# Minibinder interface on the p60 endopeptidase

## The target and its site

The target is the putative endopeptidase p60 from Bacillaceae; the sequence below may be one domain of it. Enzymes of the NlpC/P60 family typically cut the peptides of the bacterial cell wall.

Target sequence: MKKMIGMLLLFITLIASPQMVDAAYYVKPGDSLWKISQQHKMDYRDLLQLNPQLSNPSRIYVGQKINVRSAHLAEDIVDYAVSLQDVTDYRLGADYALSPRTADCSSWTKHIYEKFGIWLPRVSWKQASHVGTPVPFYDENRNVALKKGDLMFFGDNGRVSHVGIYIGDGYWISNLNAEKDVVILSIWGSWSYDRFLWAQRVI

The binder is a 70-residue minibinder built around helices.

Starting binder: MRRASPEEFERFLRRQARKLRAVARGGIDELYLQMALALGLNREKAGNPEKAREAFEQAARVRERIRRRQ

Folding the sequences together gives this model.
């Protein structure tokens, strides 16, 4: 009975609860907001935006609560995206209010990232060009440059037509089309490799 | 995860460079610059100095375009 209840609670937790977007950090002796931002791998200005209650960012005190972004953000985003397999029905142009149960590729990514405090535009080509830092497929050393949580953009003739999420280990996930809905694909599959344009790192 | 051979890398970078030129958007020039430099270095290491120079000249043109925007 306890094991069945524990398994049920785990399923409910995984399905119902978004991962923490923000976490609390309590100021220690010798801290500054700059050091805190580096410790949590945050841009300093992003840290300031999470902490509007700080009237003077140069004056923080031991024990003061500072809101920070989760250190597990990429894993949390990917876990949530994967949990939407068999949940989302694909519909091109779906109203964003219907996400995640009904979505297209870009309303699906918008829903996921907004759960974690990262705003994305509604349409895929704007996600490809208006947010994040561009990431190529290969770095200068001929290694795959993609990292877990990168948004991947696809198309032909130089037009962005599709978006998905790199989930690590050579795989990506997207709400692909009406036949497949949410699927995991290899970055090495011919469709993926031939149509890849660039990625955007938004984390 | 596997590292691309120099030949796979060359072929991929040439294809990507054509795609990125067609998209013609600001911000993507920095990515195109990275690719042009990588192509030049890869050709130089492969013993193809004339093709390496072509790629570095392309990189210089892109770098100048980036500078003019700033």
């Amino acid at each position: 009975m306890k094991k069945m209840i524990g398994m049920l609670l785990l399923f409910i937790t995984l399905i119902a609860s978004p991962q923490m977007v923000d976490a609390a950090y309590y100021v220690k002796p010798g801290d500054s907001l700059w050091k805190i931002s580096q410790q949590h791998k945050m841009d300093y200005r992003d840290l300031l935006q999470l902490n509007p209650q700080l009237s003077n960012p140069s004056r923080i005190y031991v024990g003061q609560k500072i809101n920070v972004r989760s250190a597990h953000l990429a894993e949390d985003i990917v876990d949530y995206a994967v949990s939407l397999q068999d949940v989302t029905d694909y519909r091109l142009g779906a109203d964003y209010a219907l996400s995640p149960r009904t979505a297209d590729c870009s309303s699906w990514t918008k829903h996921i990232y907004e759960k974690f405090g990262i705003w994305l535009p509604r349409v895929s080509w704007k996600q490809a060009s208006h947010v994040g830092t561009p990431v190529p497929f290969y770095d200068e050393n001929r290694n795959v440059a993609l990292k877990k949580g990168d948004l991947m953009f696809f198309g032909d003739n130089g037009r962005v037509s599709h978006v998905g999420i790199y989930i690590g280990d050579g795989y990506w996930i997207s709400n692909l089309n009406a036949e497949k809905d949410v699927v995991i694909l290899s970055i090495w599959g011919s469709w993926s490799y031939d149509r890849f344009l660039w990625a955007q790192r938004v984390i | 995860m596997r590292r691309a051979s120099p030949e796979e890398f060359e072929r991929f970078l040439r294809r990507q460079a054509r795609k990125l030129r067609a998209v013609a958007r600001g911000g993507i020039d920095e990515l195109y610059l990275q690719m042009a430099l990588a192509l030049g270095l890869n050709r130089e290491k492969a013993g193809n100095p004339e093709k390496a120079r072509e790629a570095f000249e392309q990189a210089a043109r892109v770098r100048e375009r980036i500078r003019r925007r700033q």

Every structure and every effect on binding described here comes from a prediction model; none has been measured in a laboratory.

The site has two main parts. One is a long loop from Ser129 to Val144, with two prolines (Pro134, Pro136), aromatic Phe137 and Tyr138, acidic Asp139 and Glu140, and basic Arg142. The other is the stretch from Tyr193 to Gln200, which offers backbone groups and the broad face of Trp198. Trp125 and Gly158 lie close by.

In the starting pose, the binder's N-terminal loop meets Asn141 and Arg142, helix 1 runs along Tyr193 to Trp198, and the start of helix 2 rests on Pro134, Pro136 and Trp198. Each step below changes the working design, meaning the best design so far.

## Helix 1 along the Tyr193 to Trp198 stretch

The first step combines S5A + Q16M + I28M. The binding outcome, with the starting design as the point of comparison, is a large predicted loss. Binder Gln16, on helix 1, uses its side chain to hydrogen-bond the backbone of target Phe196 and Leu197. Ile28, in the loop between the helices, packs against Trp198, while Ser5 only grazes Arg142. With the mutations, the model no longer settles on a placement, so there are no new contacts to read. Methionine cannot replace glutamine's hydrogen bonds, which may contribute, but the three mutations are not separated. The starting design stays.

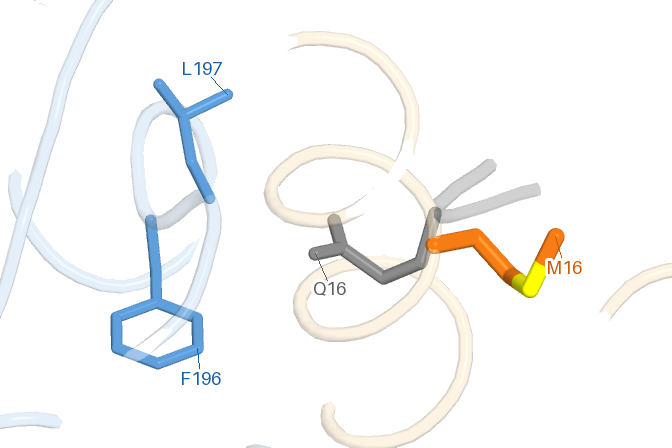
Close-up of Q16M laid onto the earlier design's pose, with the old side chain gray, the new one orange and target residues Phe196 and Leu197 blue. The close-ups each come from a single predicted structure, whose polar contacts are dashed; a bond that most other predictions lack is treated as absent in the text.

Next comes F12R + N42D. Once this variant is considered, binding of the binder to the target is expected to decrease relative to the working design. Phe12, on helix 1, sits among target Phe137, Tyr138 and Tyr193; Asn42, on helix 2, has no steady contact in this pose. The variant again has no reliable placement. Swapping an aromatic side chain for a charged one in an aromatic pocket is a plausible cost, though the pair is tested only together. The working design is unchanged.

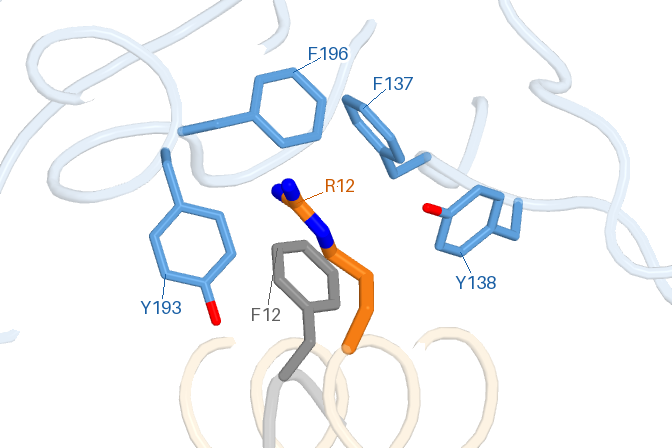
Close-up of F12R, with target residues Phe137, Tyr138, Tyr193 and Phe196.

## Helix 2 and the turn before it

The step here is V23A + R43Y + K45F. On this prediction, the trio would make binding stronger. Val23, near the end of helix 1, packs on Gly158 and Trp198; Ala23 keeps only a slight touch on Gly158. Tyr43 finds no steady partner, as Arg43 did not, but Phe45 now lies against Asp139 and Glu140. The whole pose also shifts: Ile28 moves from Trp198 to Trp125, and Leu20 lets go of Trp198. Phe45 brings the clearest new contact of the three, yet the shift prevents assigning the gain to any one mutation. All three carry forward.

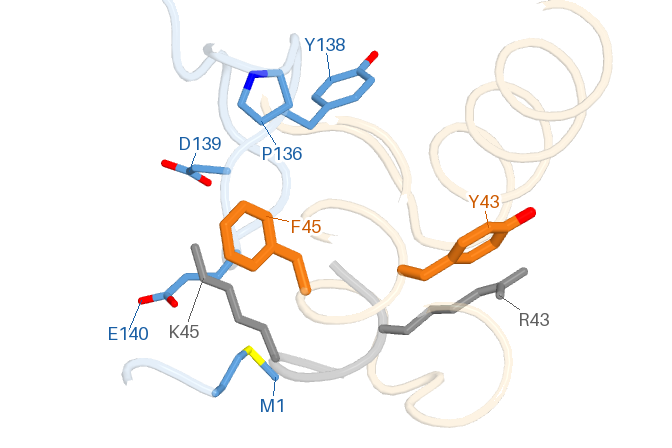
Close-up of K45F and R43Y, the old binder laid onto the new pose, with target residues including Pro136, Tyr138, Asp139 and Glu140.

L31N follows, near the start of helix 2. The way I see it, this mutation is a large predicted gain for binding. Leu31 packs on Trp125, Val160 and Trp198. Asn31 keeps the two tryptophans, gives up Val160, and adds side-chain hydrogen bonds to Ser129 and to the backbone of Trp125. The likely reason is that a polar side chain can satisfy polar groups here that leucine leaves unpaired. Asn31 joins the working design.

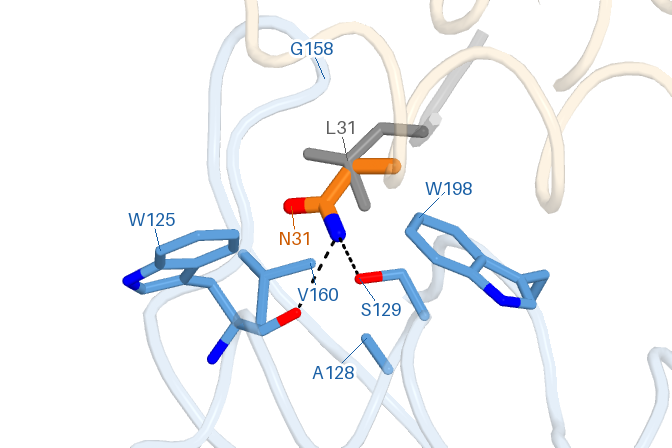
Close-up of L31N, with target residues including Trp125, Ser129, Val160 and Trp198.

The next step pairs A23V + L41M. The binding outcome, with the working design as the point of comparison, is a predicted gain. Position 23 returns to valine and still packs on Gly158. On helix 2, Leu41 touches Pro136, whereas Met41 reaches both Pro134 and Pro136. Nearby, Asn42 gains packing on Tyr138. A longer, flexible nonpolar side chain suits a pair of prolines, but the gain belongs to the two mutations jointly. Both are kept.

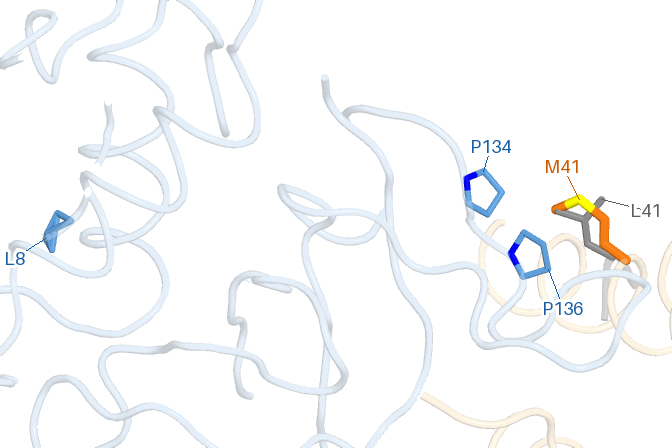
Close-up of L41M, with target residues Leu8, Pro134 and Pro136.

## The middle of helix 2 over the proline loop

A38E changes a small residue on helix 2. Once it is considered, binding of the binder to the target is expected to decrease relative to the working design. Ala38 lightly touches Pro134, Val135, Pro136 and Trp198. Glu38 packs more fully on the last three and hydrogen-bonds the backbone of Phe137, so the contacts alone do not explain the loss. One inference is that a larger, charged side chain is costly against mostly nonpolar neighbors. Ala38 stays.

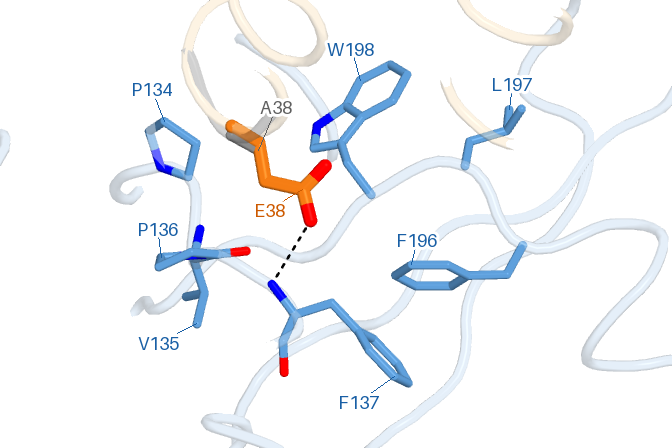
Close-up of A38E, with target residues including Pro134, Val135, Pro136, Phe137 and Trp198.

Then comes V23A + N31D + N42S. On this prediction, the combination would make binding much weaker. Ala23 still packs on Gly158. Asp31 keeps its hydrogen bond to Ser129 but loses the one to the backbone of Trp125. Asn42 packs on Pro136 and Tyr138 and hydrogen-bonds the backbone of Phe137 and Tyr138; Ser42 retains only a faint touch on Pro136. The shorter serine probably cannot reach as far, though the separate contributions remain unknown. None of the three is adopted.

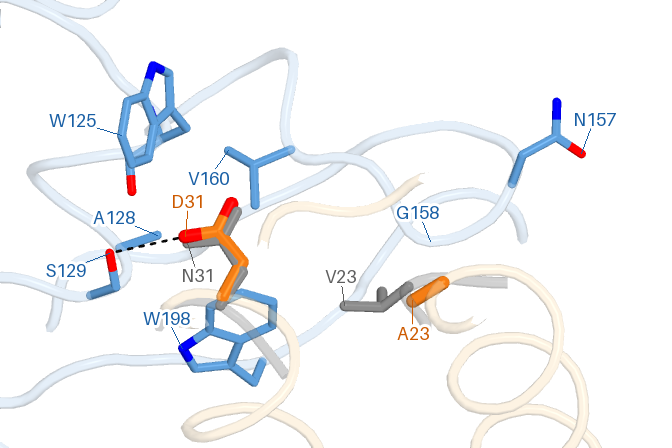
Close-up of N31D and V23A, with target residues including Trp125, Ser129, Gly158 and Trp198.

A38Y + N42Y places two tyrosines on the same helix. The way I see it, this pair is a large predicted loss for binding. Tyr38 gains plenty: packing on Phe11, Pro134, Val135, Pro136 and Trp198, and hydrogen bonds to the backbone of Val135 and Ala199. Tyr42 keeps Pro136 and the backbone of Phe137 but loses Tyr138. Elsewhere, Phe12 loses its packing on Phe196 and Gln16 its hydrogen bond there. Bulk on this face may disturb helix 1's contacts, but the two tyrosines are not tested apart. The working design stands.

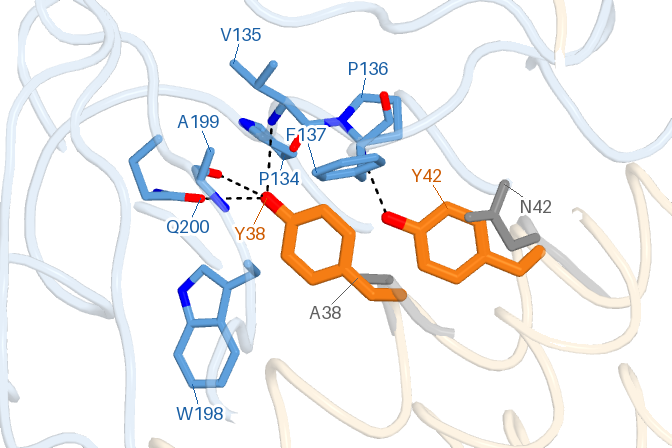
Close-up of A38Y and N42Y, the old binder laid onto the new pose, with target residues including Val135, Pro136, Phe137 and Ala199.

## The N-terminal loop and Lys19

The step R3Q + A4G + V23I touches the binder's first loop and helix 1. The binding outcome, with the working design as the point of comparison, is a predicted wash. Arg3 hydrogen-bonds the backbone of Asn141 while sitting near the like-charged Arg142; Gln3 keeps the bond without the charge. Gly4 loses Ala4's packing on Tyr138 but keeps both backbone hydrogen bonds with Arg142. Ile23 stays on Gly158. The retained hydrogen bonds plausibly explain the small net effect. The mutations are not carried forward.

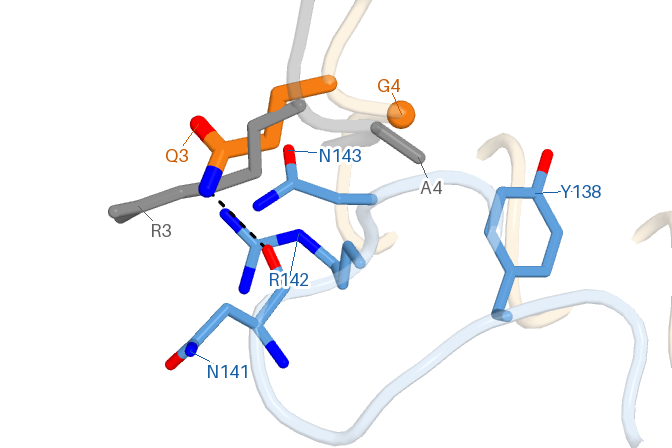
Close-up of R3Q and A4G, with target residues Tyr138, Asn141, Arg142 and Asn143.

K19Y + N31W comes next. Once this variant is considered, binding of the binder to the target is expected to decrease relative to the working design. Lys19, on helix 1, hydrogen-bonds the backbone of Tyr193, Asp194 and Phe196; Tyr19 keeps only Asp194. Trp31 packs widely, on Trp125, Arg159, Val160 and Trp198, and still bonds the backbone of Trp125, but it loses Ser129. Lost hydrogen bonds at both positions may outweigh the added packing, with the shares unresolved. Lys19 and Asn31 remain.

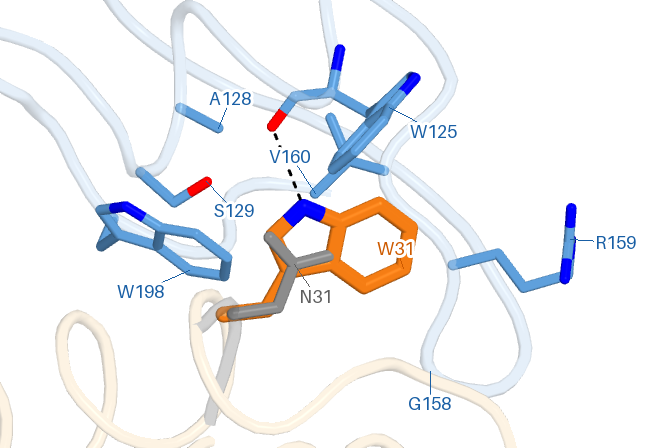
Close-up of N31W, the old binder laid onto the new pose, with target residues including Trp125, Ser129, Arg159 and Trp198.

K19R tests the same helix 1 position alone. On this prediction, it would make binding no different. Arg19 repeats every contact of Lys19: the three backbone hydrogen bonds and the packing on Leu197. Both side chains are long and positively charged, which probably explains the match. The working design keeps lysine.

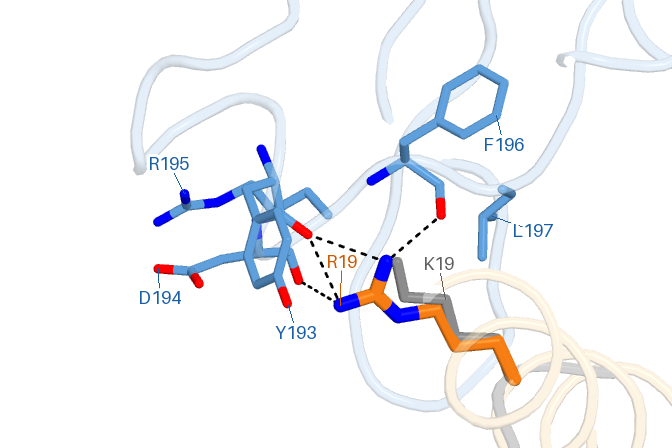
Close-up of K19R, with target residues Tyr193, Asp194, Arg195, Phe196 and Leu197.

## Glu30, at the start of helix 2

E30F replaces an acidic residue with an aromatic one. The way I see it, this is a predicted non-event for binding. Glu30 packs on His130, and so does Phe30. With one modest contact before and after, the position probably carries little of the interface. Glu30 stays.

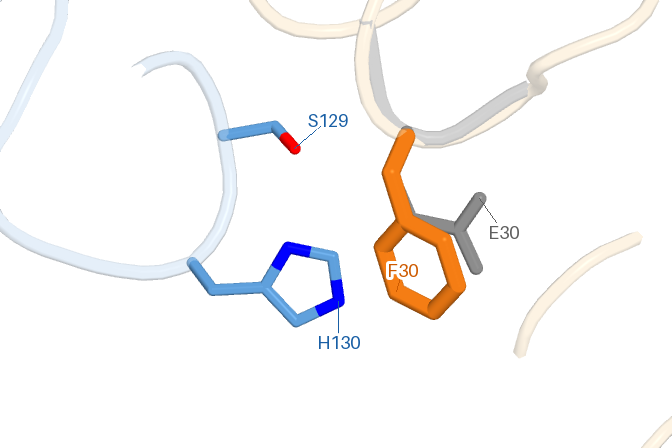
Close-up of E30F, with target residues Ser129 and His130.

E30V tries a smaller nonpolar side chain there. The binding outcome, with the working design as the point of comparison, is again a predicted wash. Val30 packs on Ser129 instead of His130, trading one small contact for another. Glu30 is retained.

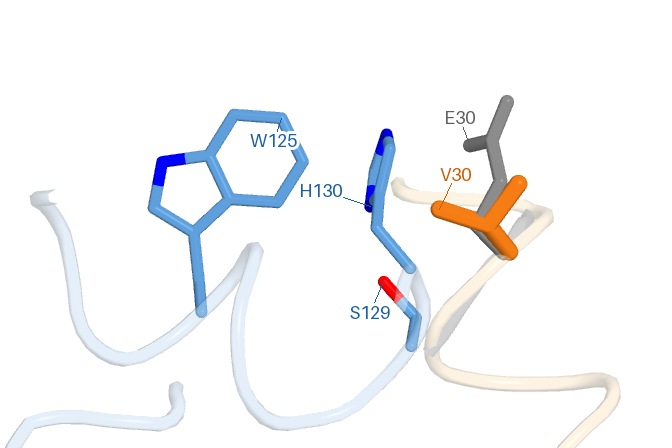
Close-up of E30V, with target residues Trp125, Ser129 and His130.

## Both ends of the interface

The step M1W + A4W + Q16V spans the first loop and helix 1. Once it is considered, binding of the binder to the target is expected to decrease greatly relative to the working design. Met1 packs on Val144 and Asp169, Ala4 lies against Tyr138 and Arg142, and Gln16 bonds the backbone of Phe196 and Leu197. The variant has no dependable pose. Valine cannot make glutamine's side-chain hydrogen bonds, a possible factor, but the two bulky tryptophans arrive at the same time. Nothing is carried forward.

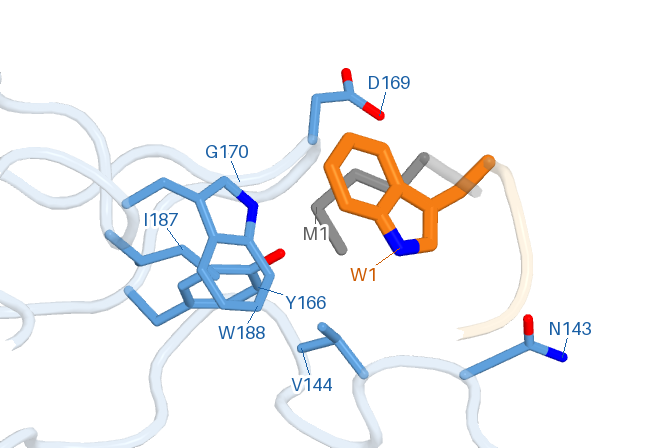
Close-up of M1W laid onto the earlier design's pose, with target residues including Val144, Asp169, Gly170 and Trp188.

F45R alters helix 2 near the acidic pair. On this prediction, it would make binding no different. Phe45 packs on Pro136, Asp139 and Glu140. Arg45 drops the proline, keeps both acids and adds Tyr138, while neighboring Asn42 loses its packing on Tyr138. Arginine's positive charge suits the acids, which may offset the lost contacts. Phe45 stays.

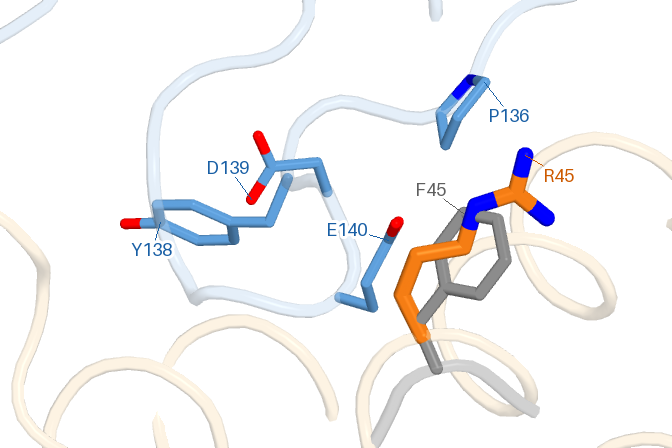
Close-up of F45R, with target residues Pro136, Tyr138, Asp139 and Glu140.

N42F changes helix 2 one turn earlier. The way I see it, this single mutation is a large predicted loss for binding. Asn42's packing and its hydrogen bonds to the backbone of Phe137 and Tyr138 all vanish, and Phe42 finds no steady contact. Hydrogen bonds from Lys19 to Tyr193 and from Asn31 to Trp125 go too. Phenylalanine's side chain cannot hydrogen-bond as asparagine's does, a likely part of the cost. Asn42 stays.

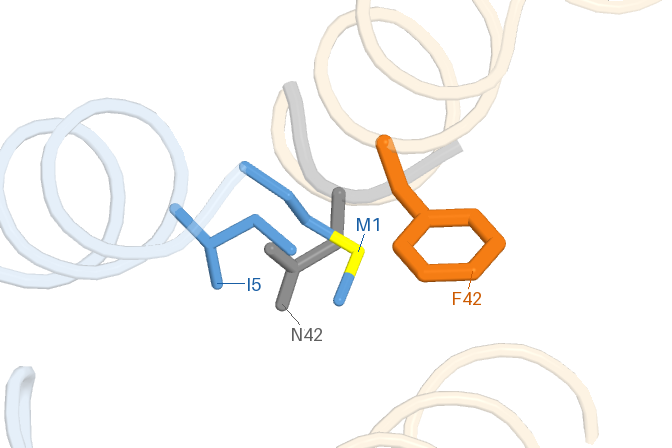
Close-up of N42F, the old binder laid onto the new pose, with target residues Met1 and Ile5.

V23I returns to the end of helix 1. The binding outcome, with the working design as the point of comparison, is a predicted wash. Ile23 keeps Gly158 and adds Arg159. The two side chains are similar in size and equally nonpolar, so little change is unsurprising. Val23 remains.

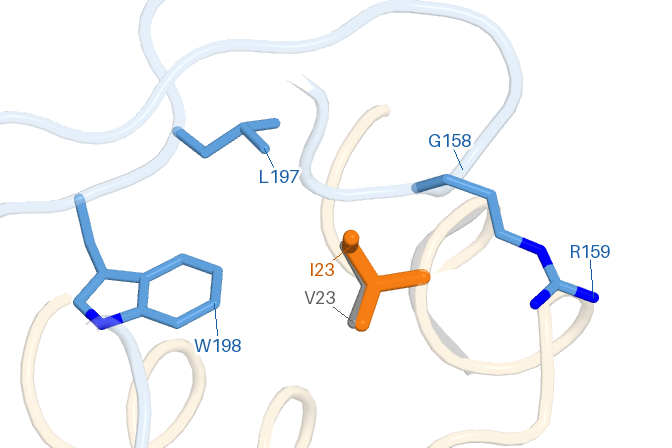
Close-up of V23I, with target residues Gly158, Arg159, Leu197 and Trp198.

The best design overall is therefore the one reached with A23V + L41M. It differs from the start by L31N + L41M + R43Y + K45F, with Val23 restored, and its predicted binding is far stronger than the starting design's.

Final binder: MRRASPEEFERFLRRQARKLRAVARGGIDENYLQMALALGMNYEFAGNPEKAREAFEQAARVRERIRRRQ

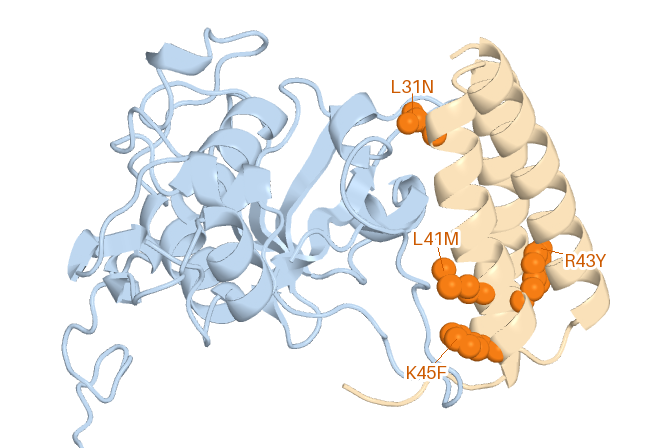
The whole final complex, target pale blue and binder pale orange, with side chains that differ from the start shown as orange spheres.

## What this target wants from a binder

The predictions favor polar side chains at two points on helix 2. Asn31 is the clearest: it beats leucine by a wide margin when changed alone, while aspartate and tryptophan appear only in losing combinations. Asn42 matters too, since phenylalanine alone is very costly; serine, tyrosine and aspartate also fare badly, but always with other mutations.

Between them, position 38 favors a small residue. Glutamate loses there even as it adds contacts, a warning against judging a mutation by contacts alone. Met41 suits the prolines, though its benefit is not isolated.

On helix 1, a long, positively charged residue suits position 19, and valine or isoleucine serves at 23. Keeping Phe12 and Gln16 is the cautious choice: their replacements all come in losing groups, so their individual weight is uncertain.

Positions 30 and 45 are more forgiving. Glutamate, phenylalanine and valine are equivalent at 30, as are phenylalanine and arginine at 45, beside the acids. In the first loop, Gln3 and Gly4 appear tolerable, while tryptophans at 1 and 4 remain doubtful.